# Fitting a helical minibinder to a globin-sensor domain

A helical surface that mixes nonpolar, polar and charged side chains poses a chemical problem: a binder must shield hydrocarbon from water without stranding polar groups or crowding its partner. Here that surface belonged to a globin-sensor domain-containing protein from a Planctomycetota bacterium, and the binder was a 75-residue miniprotein.

Target sequence: MDQLSPKARFDALASVLQFQSAQVDSIRHSINHLLKEVSELVRMVNEAMKSEHAAAVVGDLGGEAREKMQSLLASFIMRTINCNYDEEFCNYAVEVSHADDVPPRLFSMGLTLALDFVAQTLPGQVEDRERLTDMLSAWNRLTSILRELTRK

Starting binder sequence: SIEEIKQAILAIIDVELEKLLKKVKKLGKEGFTQKEIEDMLKFLSDLMSALGDNDMYSESVYSKIIELLFKLDSW

Computed backbone of the complex, before any changes:
């Protein structure tokens, strides 16, 4: 597992967790609902990074470092919702998360906040309970895969 | 074509967002009033919504909007 390419690791996790084309479609269909409320996700991440306890987990990010992490998270969010989990994306995800100046738990924290944001946002916007369940399940599987992929 | 027009508009928006990002980084929080900050946040949220409603997608544009939102909301 640890000696596989990033794409091979993604595919192995996706197979185990049943994250296939139908789940990718559920992610894709949820995106417009989520993007309307993206300011709340941004607020959640910023509050977490300002927390006294977050400094103990991810370090005290000074002005330049914090700006770099913000830019990096923005790009990662957009690449994730682009719904193309090919070799390039998987290589990118590992490279950005494993950079020396990136705190080891930054991506795990961000993925957890994103899943919480999804769970808080979609129920108010998706009336069909089966579609809502499919979307929430797909996001849970995706964030689990990405957490393992980006683990330092 | 309609797609060519959308891409031209996205390219213009991309340039304007780059200018805004540079200005925000140069001036910092002290370079703006609280109302200006709130107006920028609303403008960026409205822009994101309008692009989505019109099926206008650009990774570069969306990434800049989100980066600006991260920065301004932290102020």
């Amino acid at each position: 597992m640890d000696q596989l390419s990033p794409k091979a690791r993604f595919d192995a996790l996706a197979s185990v967790l049943q994250f296939q084309s139908a789940q990718v479609d559920s992610i894709r269909h949820s995106i417009n609902h989520l993007l309307k409320e993206v300011s709340e996700l941004v607020r959640m991440v910023n509050e977490a990074m300002k927390s006294e306890h977050a400094a103990a987990v991810v370090g005290d990010l000074g002005g330049e470092a914090r700006e770099k992490m913000q830019s990096l998270l923005a790009s990662f969010i957009m690449r994730t919702i682009n719904c193309n989990y090919d070799e390039e994306f998987c290589n990118y995800a590992v490279e950005v998360s494993h950079a020396d100046d990136v705190p080891p738990r930054l991506f795990s924290m961000g993925l957890t906040l994103a899943l919480d944001f999804v769970a808080q946002t979609l129920p108010g916007q998706v009336e069909d309970r089966e579609r809502l369940t499919d979307m929430l399940s797909a996001w849970n599987r995706l964030t689990s895969i990405l957490r393992e992929l980006t683990r330092k | 074509s309609i797609e060519e027009i959308k891409q031209a508009i996205l390219a213009i928006i991309d340039v304007e967002l780059e200018k805004l990002l540079k200005k925000v980084k140069k001036l910092g929080k002290e370079g703006f009033t609280q109302k200006e900050i709130e107006d920028m946040l609303k403008f960026l949220s409205d822009l994101m919504s309008a692009l989505g409603d019109n099926d206008m997608y650009s990774e570069s544009v969306y990434s800049k909007i989100i980066e600006l939102l991260f920065k301004l909301d932290s102020w």

All structures and outcomes below came from computation, with no affinity measured. Each variant was made from the best design so far and compared with it, and only edits predicted to improve on it were carried forward.

## F70H

Histidine replaced F70 in binder helix 3. The phenylalanine had nestled among target V42, V45, Q70, L73, A74 and I77, with a backbone hydrogen bond to N46. Taken on its own, F70H appeared to disfavor predicted binding strongly. No reliable bound arrangement emerged, and the smaller, more polar ring probably suited this largely nonpolar pocket poorly.

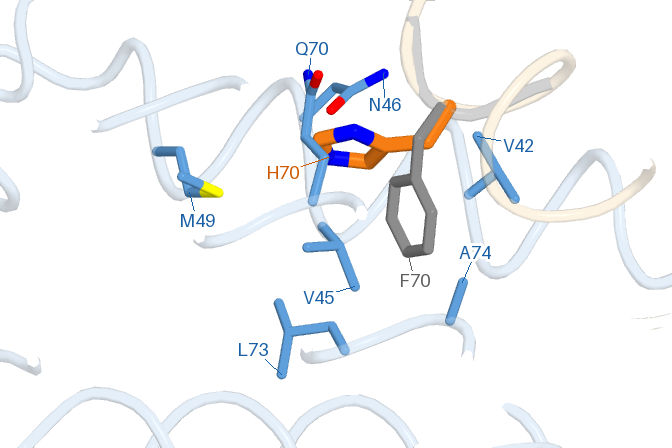
F70H overlaid on the earlier pose, with the old side chain gray, the new one orange, and target residues including V42, V45 and L73 blue. The close-ups each come from a single predicted structure, whose polar contacts are dashed; a bond that most other predictions lack is treated as absent in the text.

## F70P

Proline replaced the same pocket-filling binder ring. After F70P, the binder showed a large predicted loss in affinity, and its placement became uncertain. Proline lacks both the reach of phenylalanine and a backbone amide hydrogen, so it may have emptied the pocket while disturbing the helix.

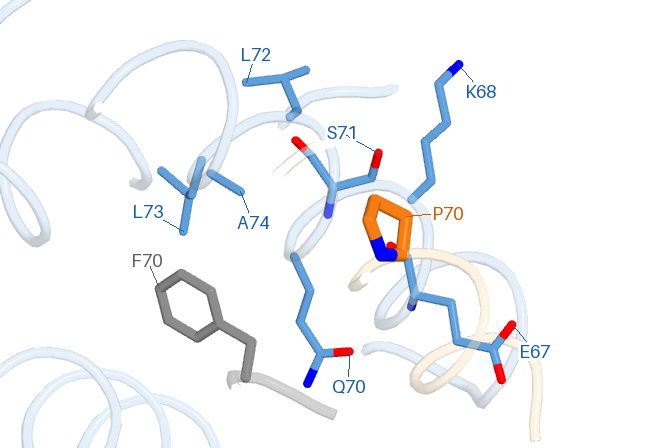
F70P overlaid on the earlier pose, near target Q70, S71, L73 and A74.

## F70N

Binder F70, which lay against target V42, L73 and I77, became asparagine. The prediction for F70N: a far worse binder. Its contacts could not be assigned reliably, but a short amide would plausibly give up water here for little packing in return.

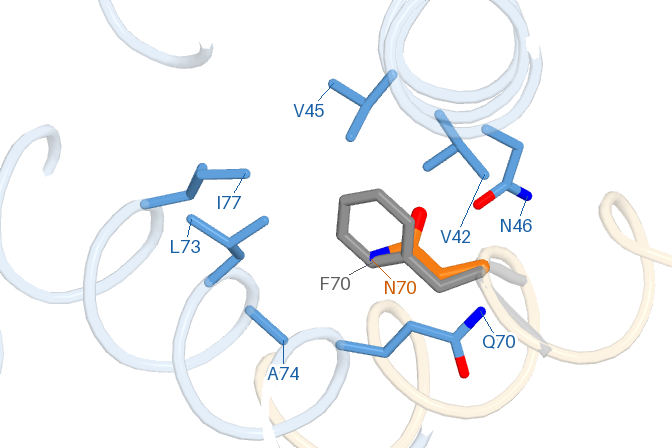
F70N overlaid on the earlier pose, among target V42, V45, L73 and I77.

## Y57N

Asparagine replaced Y57, a binder loop residue that rested on target M78 and N82 and hydrogen-bonded to the latter. By itself, Y57N was predicted to disfavor binding strongly. The complex was left poorly defined. Because asparagine could still form hydrogen bonds, loss of the broad ring seemed the likelier cause.

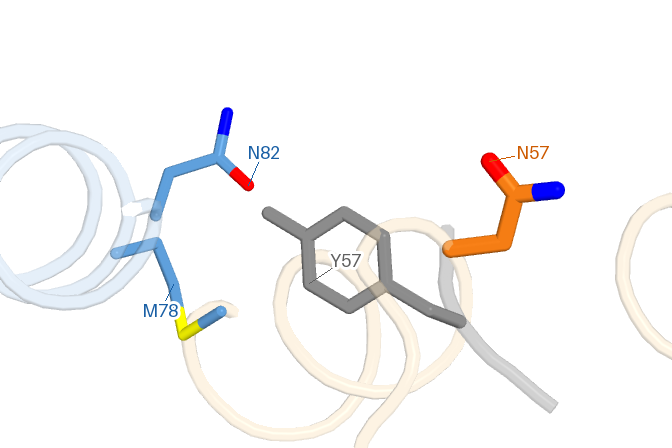
Y57N overlaid on the earlier pose, beside target M78 and N82.

## E59P

Binder E59, early in helix 3, had leaned on target R79 and formed a salt bridge with it. After E59P, predicted affinity was about level with the best design so far. Proline only grazed target M78. The salt bridge seemed dispensable, and proline is often tolerated where a helix begins.

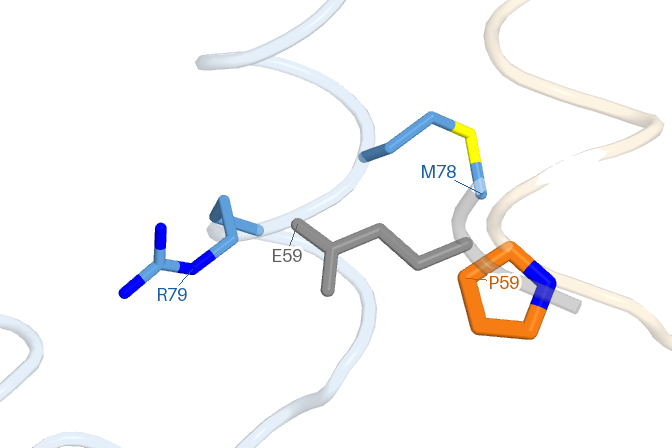
E59P with target M78 and R79.

## F70W

Tryptophan replaced binder F70 in the pocket lined by target V42, V45, L73 and I77. The computed result for F70W: a worse binder, though by less than the preceding edits here. No dependable geometry was obtained. The indole may have preserved some nonpolar contact while being too bulky to fit well.

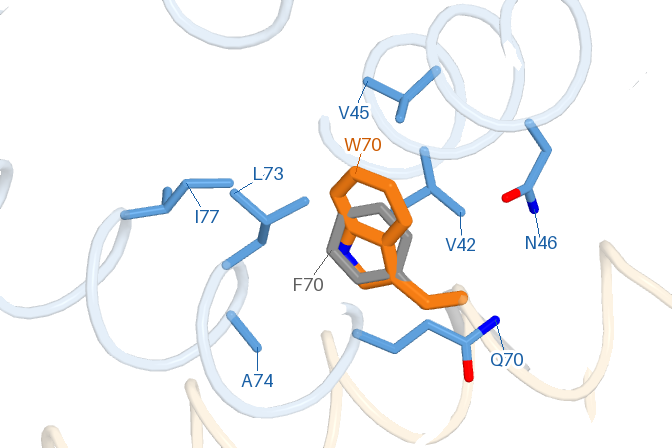
F70W among target V42, V45, L73 and I77.

## F70Q

Glutamine took the place of binder F70 against the same target pocket. On its own, F70Q appeared to weaken modelled binding greatly. The binder could not be placed with confidence. Extra length relative to asparagine apparently did not compensate for a polar amide in nonpolar surroundings.

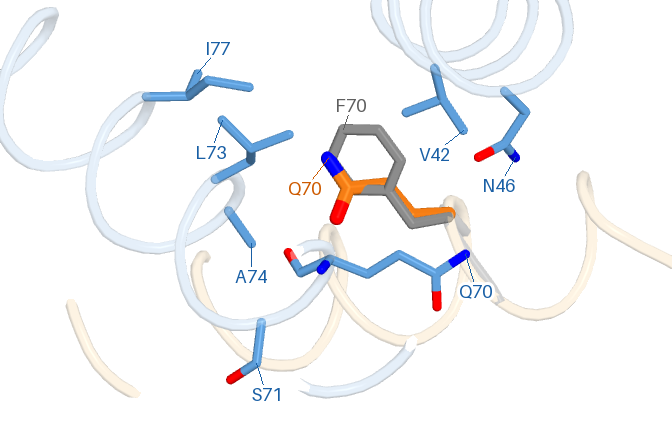
F70Q overlaid on the earlier pose, near target V42, N46, L73 and I77.

## E67N

Binder E67, in helix 3, had touched and hydrogen-bonded to target S71. After E67N, the binder showed roughly unchanged predicted affinity. Asparagine kept the hydrogen bond, suggesting that this contact needed no negative charge.

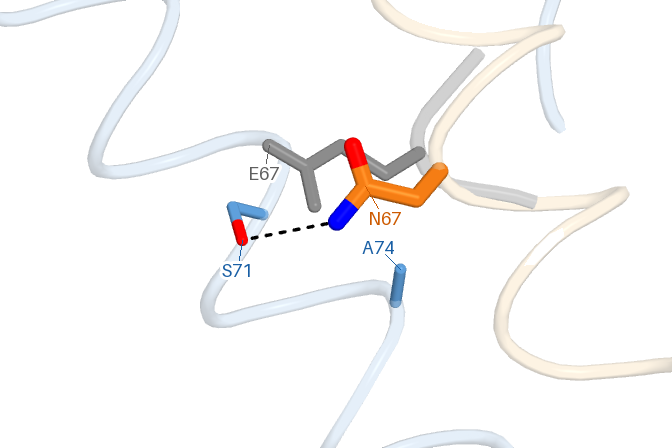
E67N with target S71 and A74.

## L69R

Arginine replaced L69, which sat against target V42 from binder helix 3. The prediction for L69R: a much worse binder. The new contacts were uncertain, but pressing a charged group toward valine probably carried a desolvation cost. The starting sequence remained the best design so far.

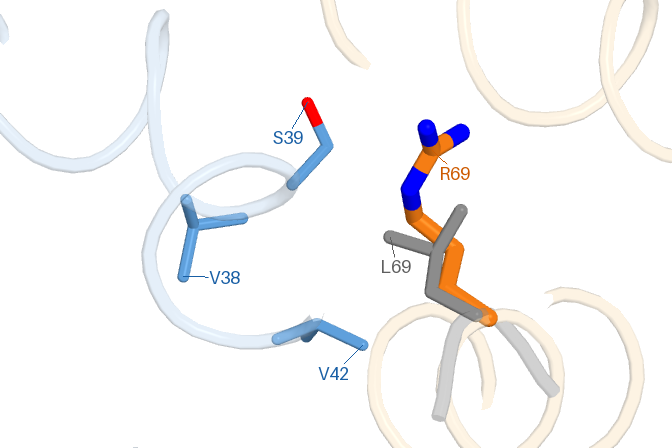
L69R beside target V38, S39 and V42.

## S45N

Binder S45, in helix 2, had hydrogen-bonded to target S39. Taken alone, S45N appeared neutral for predicted binding. Asparagine bonded to the same serine, so one small polar group seemingly stood in for another.

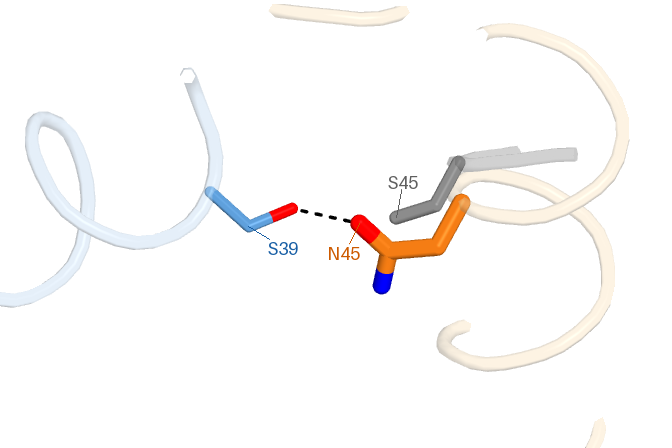
S45N with target S39.

## S49K

Binder S49, a turn farther along helix 2, had only brushed target K36. After S49K, the binder showed a predicted gain in affinity, and the edit was carried forward. Lysine lay against K36, while binder S74 gained a hydrogen bond to target Q70. Since both lysines were positive, any benefit from their contact probably came through their hydrocarbon stems.

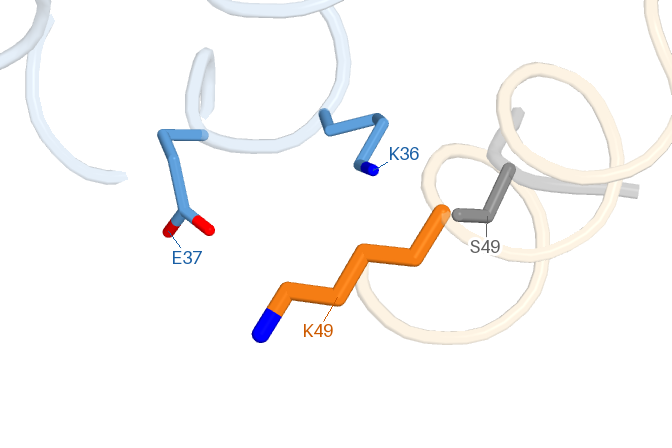
S49K beside target K36 and E37.

## I66Y

Tyrosine replaced I66 in binder helix 3, where isoleucine fitted among target V38, A74, I77 and M78. The computed result for I66Y: a far worse binder than the S49K design. No trustworthy complex emerged. The long, hydroxyl-tipped ring probably overfilled a close nonpolar space.

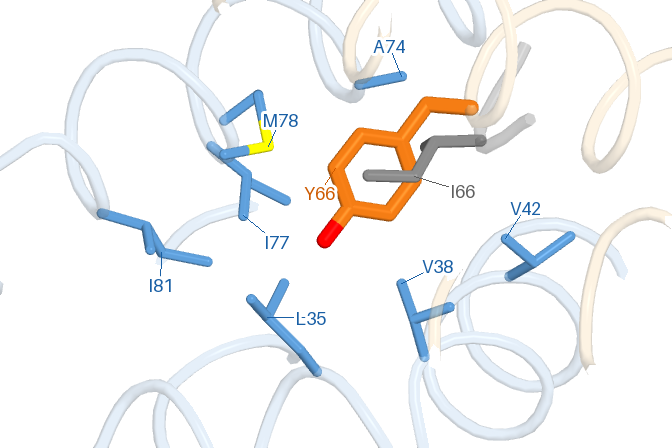
I66Y among target V38, A74, I77 and M78.

## S63T

Binder S63, in helix 3, had made only glancing contact with target A74 and M78. Taken on its own, S63T appeared to favor predicted binding strongly, and it joined S49K. Threonine settled against A74, although hydrogen bonds from binder E67 to target S71 and from binder F70 to target Q70 (a backbone bond) disappeared. The added methyl group may have filled a gap, but the contacts did not fully explain so large a gain.

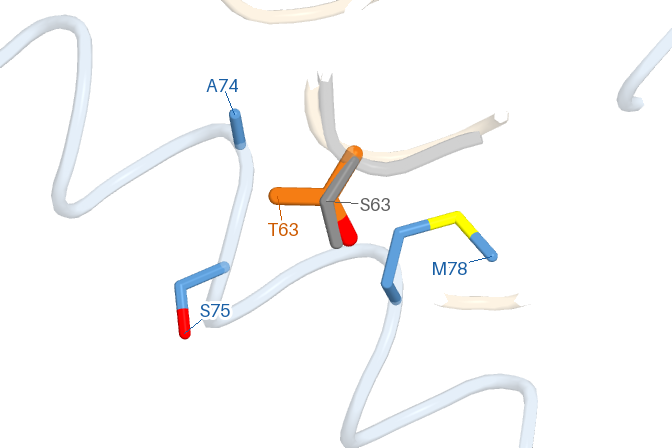
S63T with target A74, S75 and M78.

## G52V

Binder G52, in helix 2, had met target N32 through a backbone hydrogen bond. After G52V, predicted affinity rose above that of S49K+S63T, and the edit was kept. Valine pressed against target N32 and K36, and binder D53 gained packing against K36, while binder K49 lost a salt bridge to target E37. Placing a side chain where there had been none probably improved the fit.

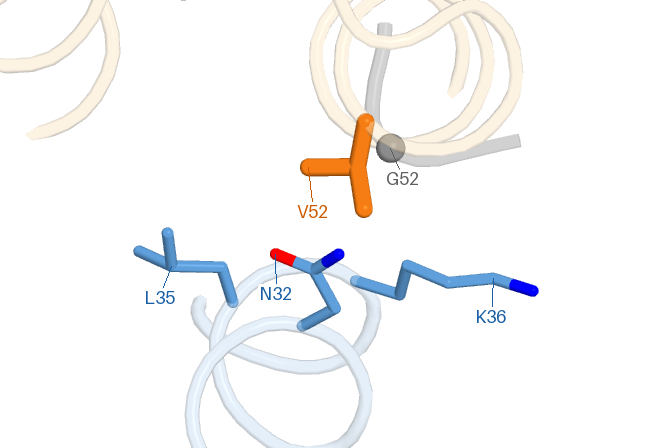
G52V beside target N32, L35 and K36.

## K71R

Arginine replaced K71 of binder helix 3, which formed a salt bridge with target E67 and touched target Q70. The prediction for K71R: essentially no change in binding. Arginine kept both interactions, lay along target E67 and hydrogen-bonded to its backbone. The added contacts brought no evident benefit, perhaps because they competed with water.

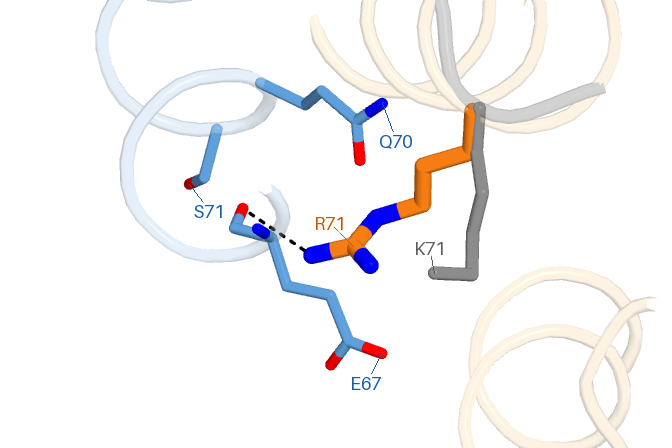
K71R with target E67, Q70 and S71.

## E67D

Binder E67, by then resting on target S71 without a hydrogen bond, was shortened to aspartate. By itself, E67D appeared neutral for modelled binding. Aspartate touched S71 and restored that bond. Binder F70 gained contact with target A74 and a backbone hydrogen bond to Q70. Binder K71 bonded to the backbone of target E67 but lost its salt bridge and its Q70 contact. These changes may have cancelled out.

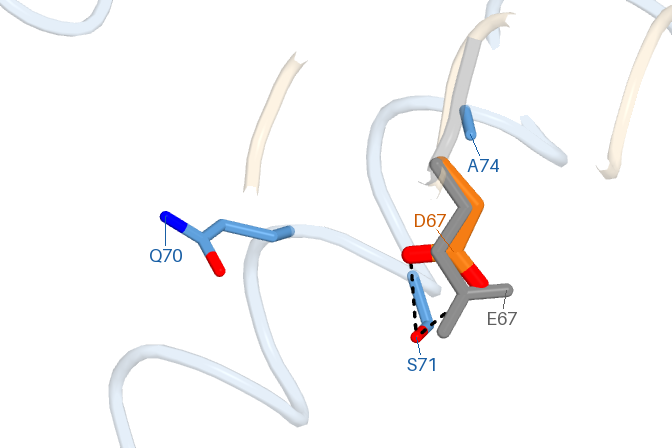
E67D near target Q70, S71 and A74.

## Y57F

Phenylalanine replaced binder Y57, whose ring covered target M78 and which hydrogen-bonded to N82. After Y57F, the binder showed approximate parity in predicted affinity with the best design so far. The M78 contact survived without the hydrogen bond. Read alongside Y57N, this suggested that the ring mattered more than the hydroxyl.

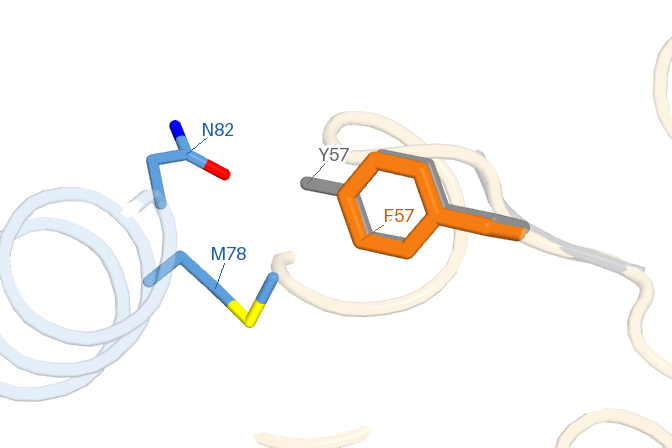
Y57F beside target M78 and N82.

## S45G

Glycine replaced binder S45, which at this stage only skimmed target S39. The computed result for S45G: little change in binding. Glycine remained in faint contact with S39, while binder L69 lost its contact with that residue. The binder's serine side chain had apparently contributed little.

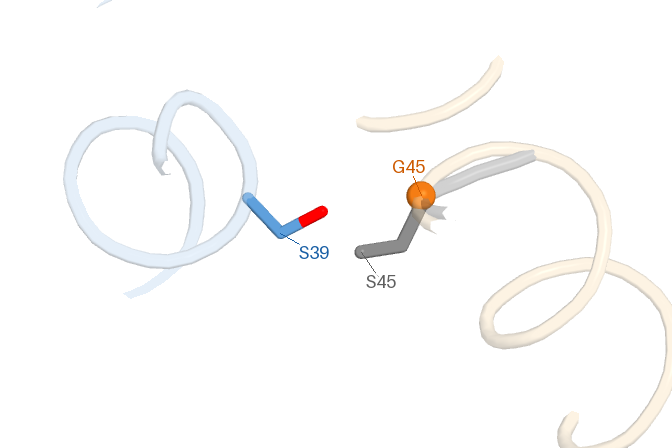
S45G with target S39.

## T63F

Phenylalanine replaced binder T63, which sat against target A74. Taken alone, T63F appeared neutral for predicted binding, so threonine stayed. The ring spread across target A74, S75 and M78, and binder E67 regained its hydrogen bond to target S71. However, binder D53 and I66 lost packing against target K36 and M78, respectively. The larger residue seemed to redistribute contact without improving the overall fit.

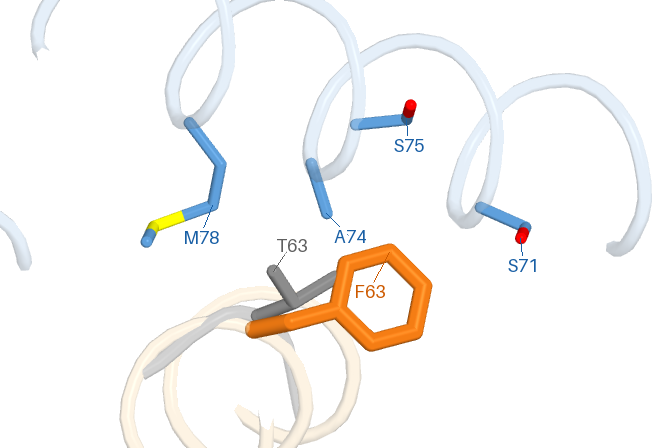
T63F among target S71, A74, S75 and M78.

## S49K+G52V+S63T

The best design overall carried S49K+G52V+S63T. It ranked far above the start in predicted binding, and its interface was modelled with confidence.

Final binder sequence: SIEEIKQAILAIIDVELEKLLKKVKKLGKEGFTQKEIEDMLKFLSDLMKALVDNDMYSESVYTKIIELLFKLDSW

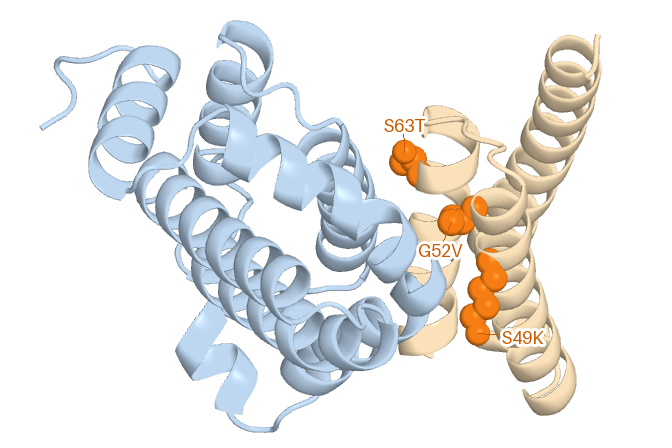
The whole final complex, with the target pale blue, the binder pale orange, and side chains differing from the start as orange spheres.

## What the target asked of a binder

The predictions favored a closely fitted nonpolar center, with binder I66, L69 and F70 covering target V38, V42, V45, L73, A74, I77 and M78. Phenylalanine outranked every replacement tried at binder position 70. Position 57 favored an aromatic ring against target M78, with or without a hydroxyl. Binder M48 and Y62 extended this nonpolar face but were never varied.

Around that center, the predictions favored fuller side chains at some lightly engaged binder positions: lysine at 49 and valine at 52 against target K36, and threonine at 63 against target A74, where phenylalanine served about equally well. Binder positions 45, 59, 67 and 71 tolerated the edits tried, and individual hydrogen bonds or salt bridges there were poor guides to the outcome.

The edits to avoid, by these predictions, were polar residues, proline or tryptophan at binder position 70, a bulky tyrosine at 66, a charged arginine at 69, and a small amide in place of the ring at 57.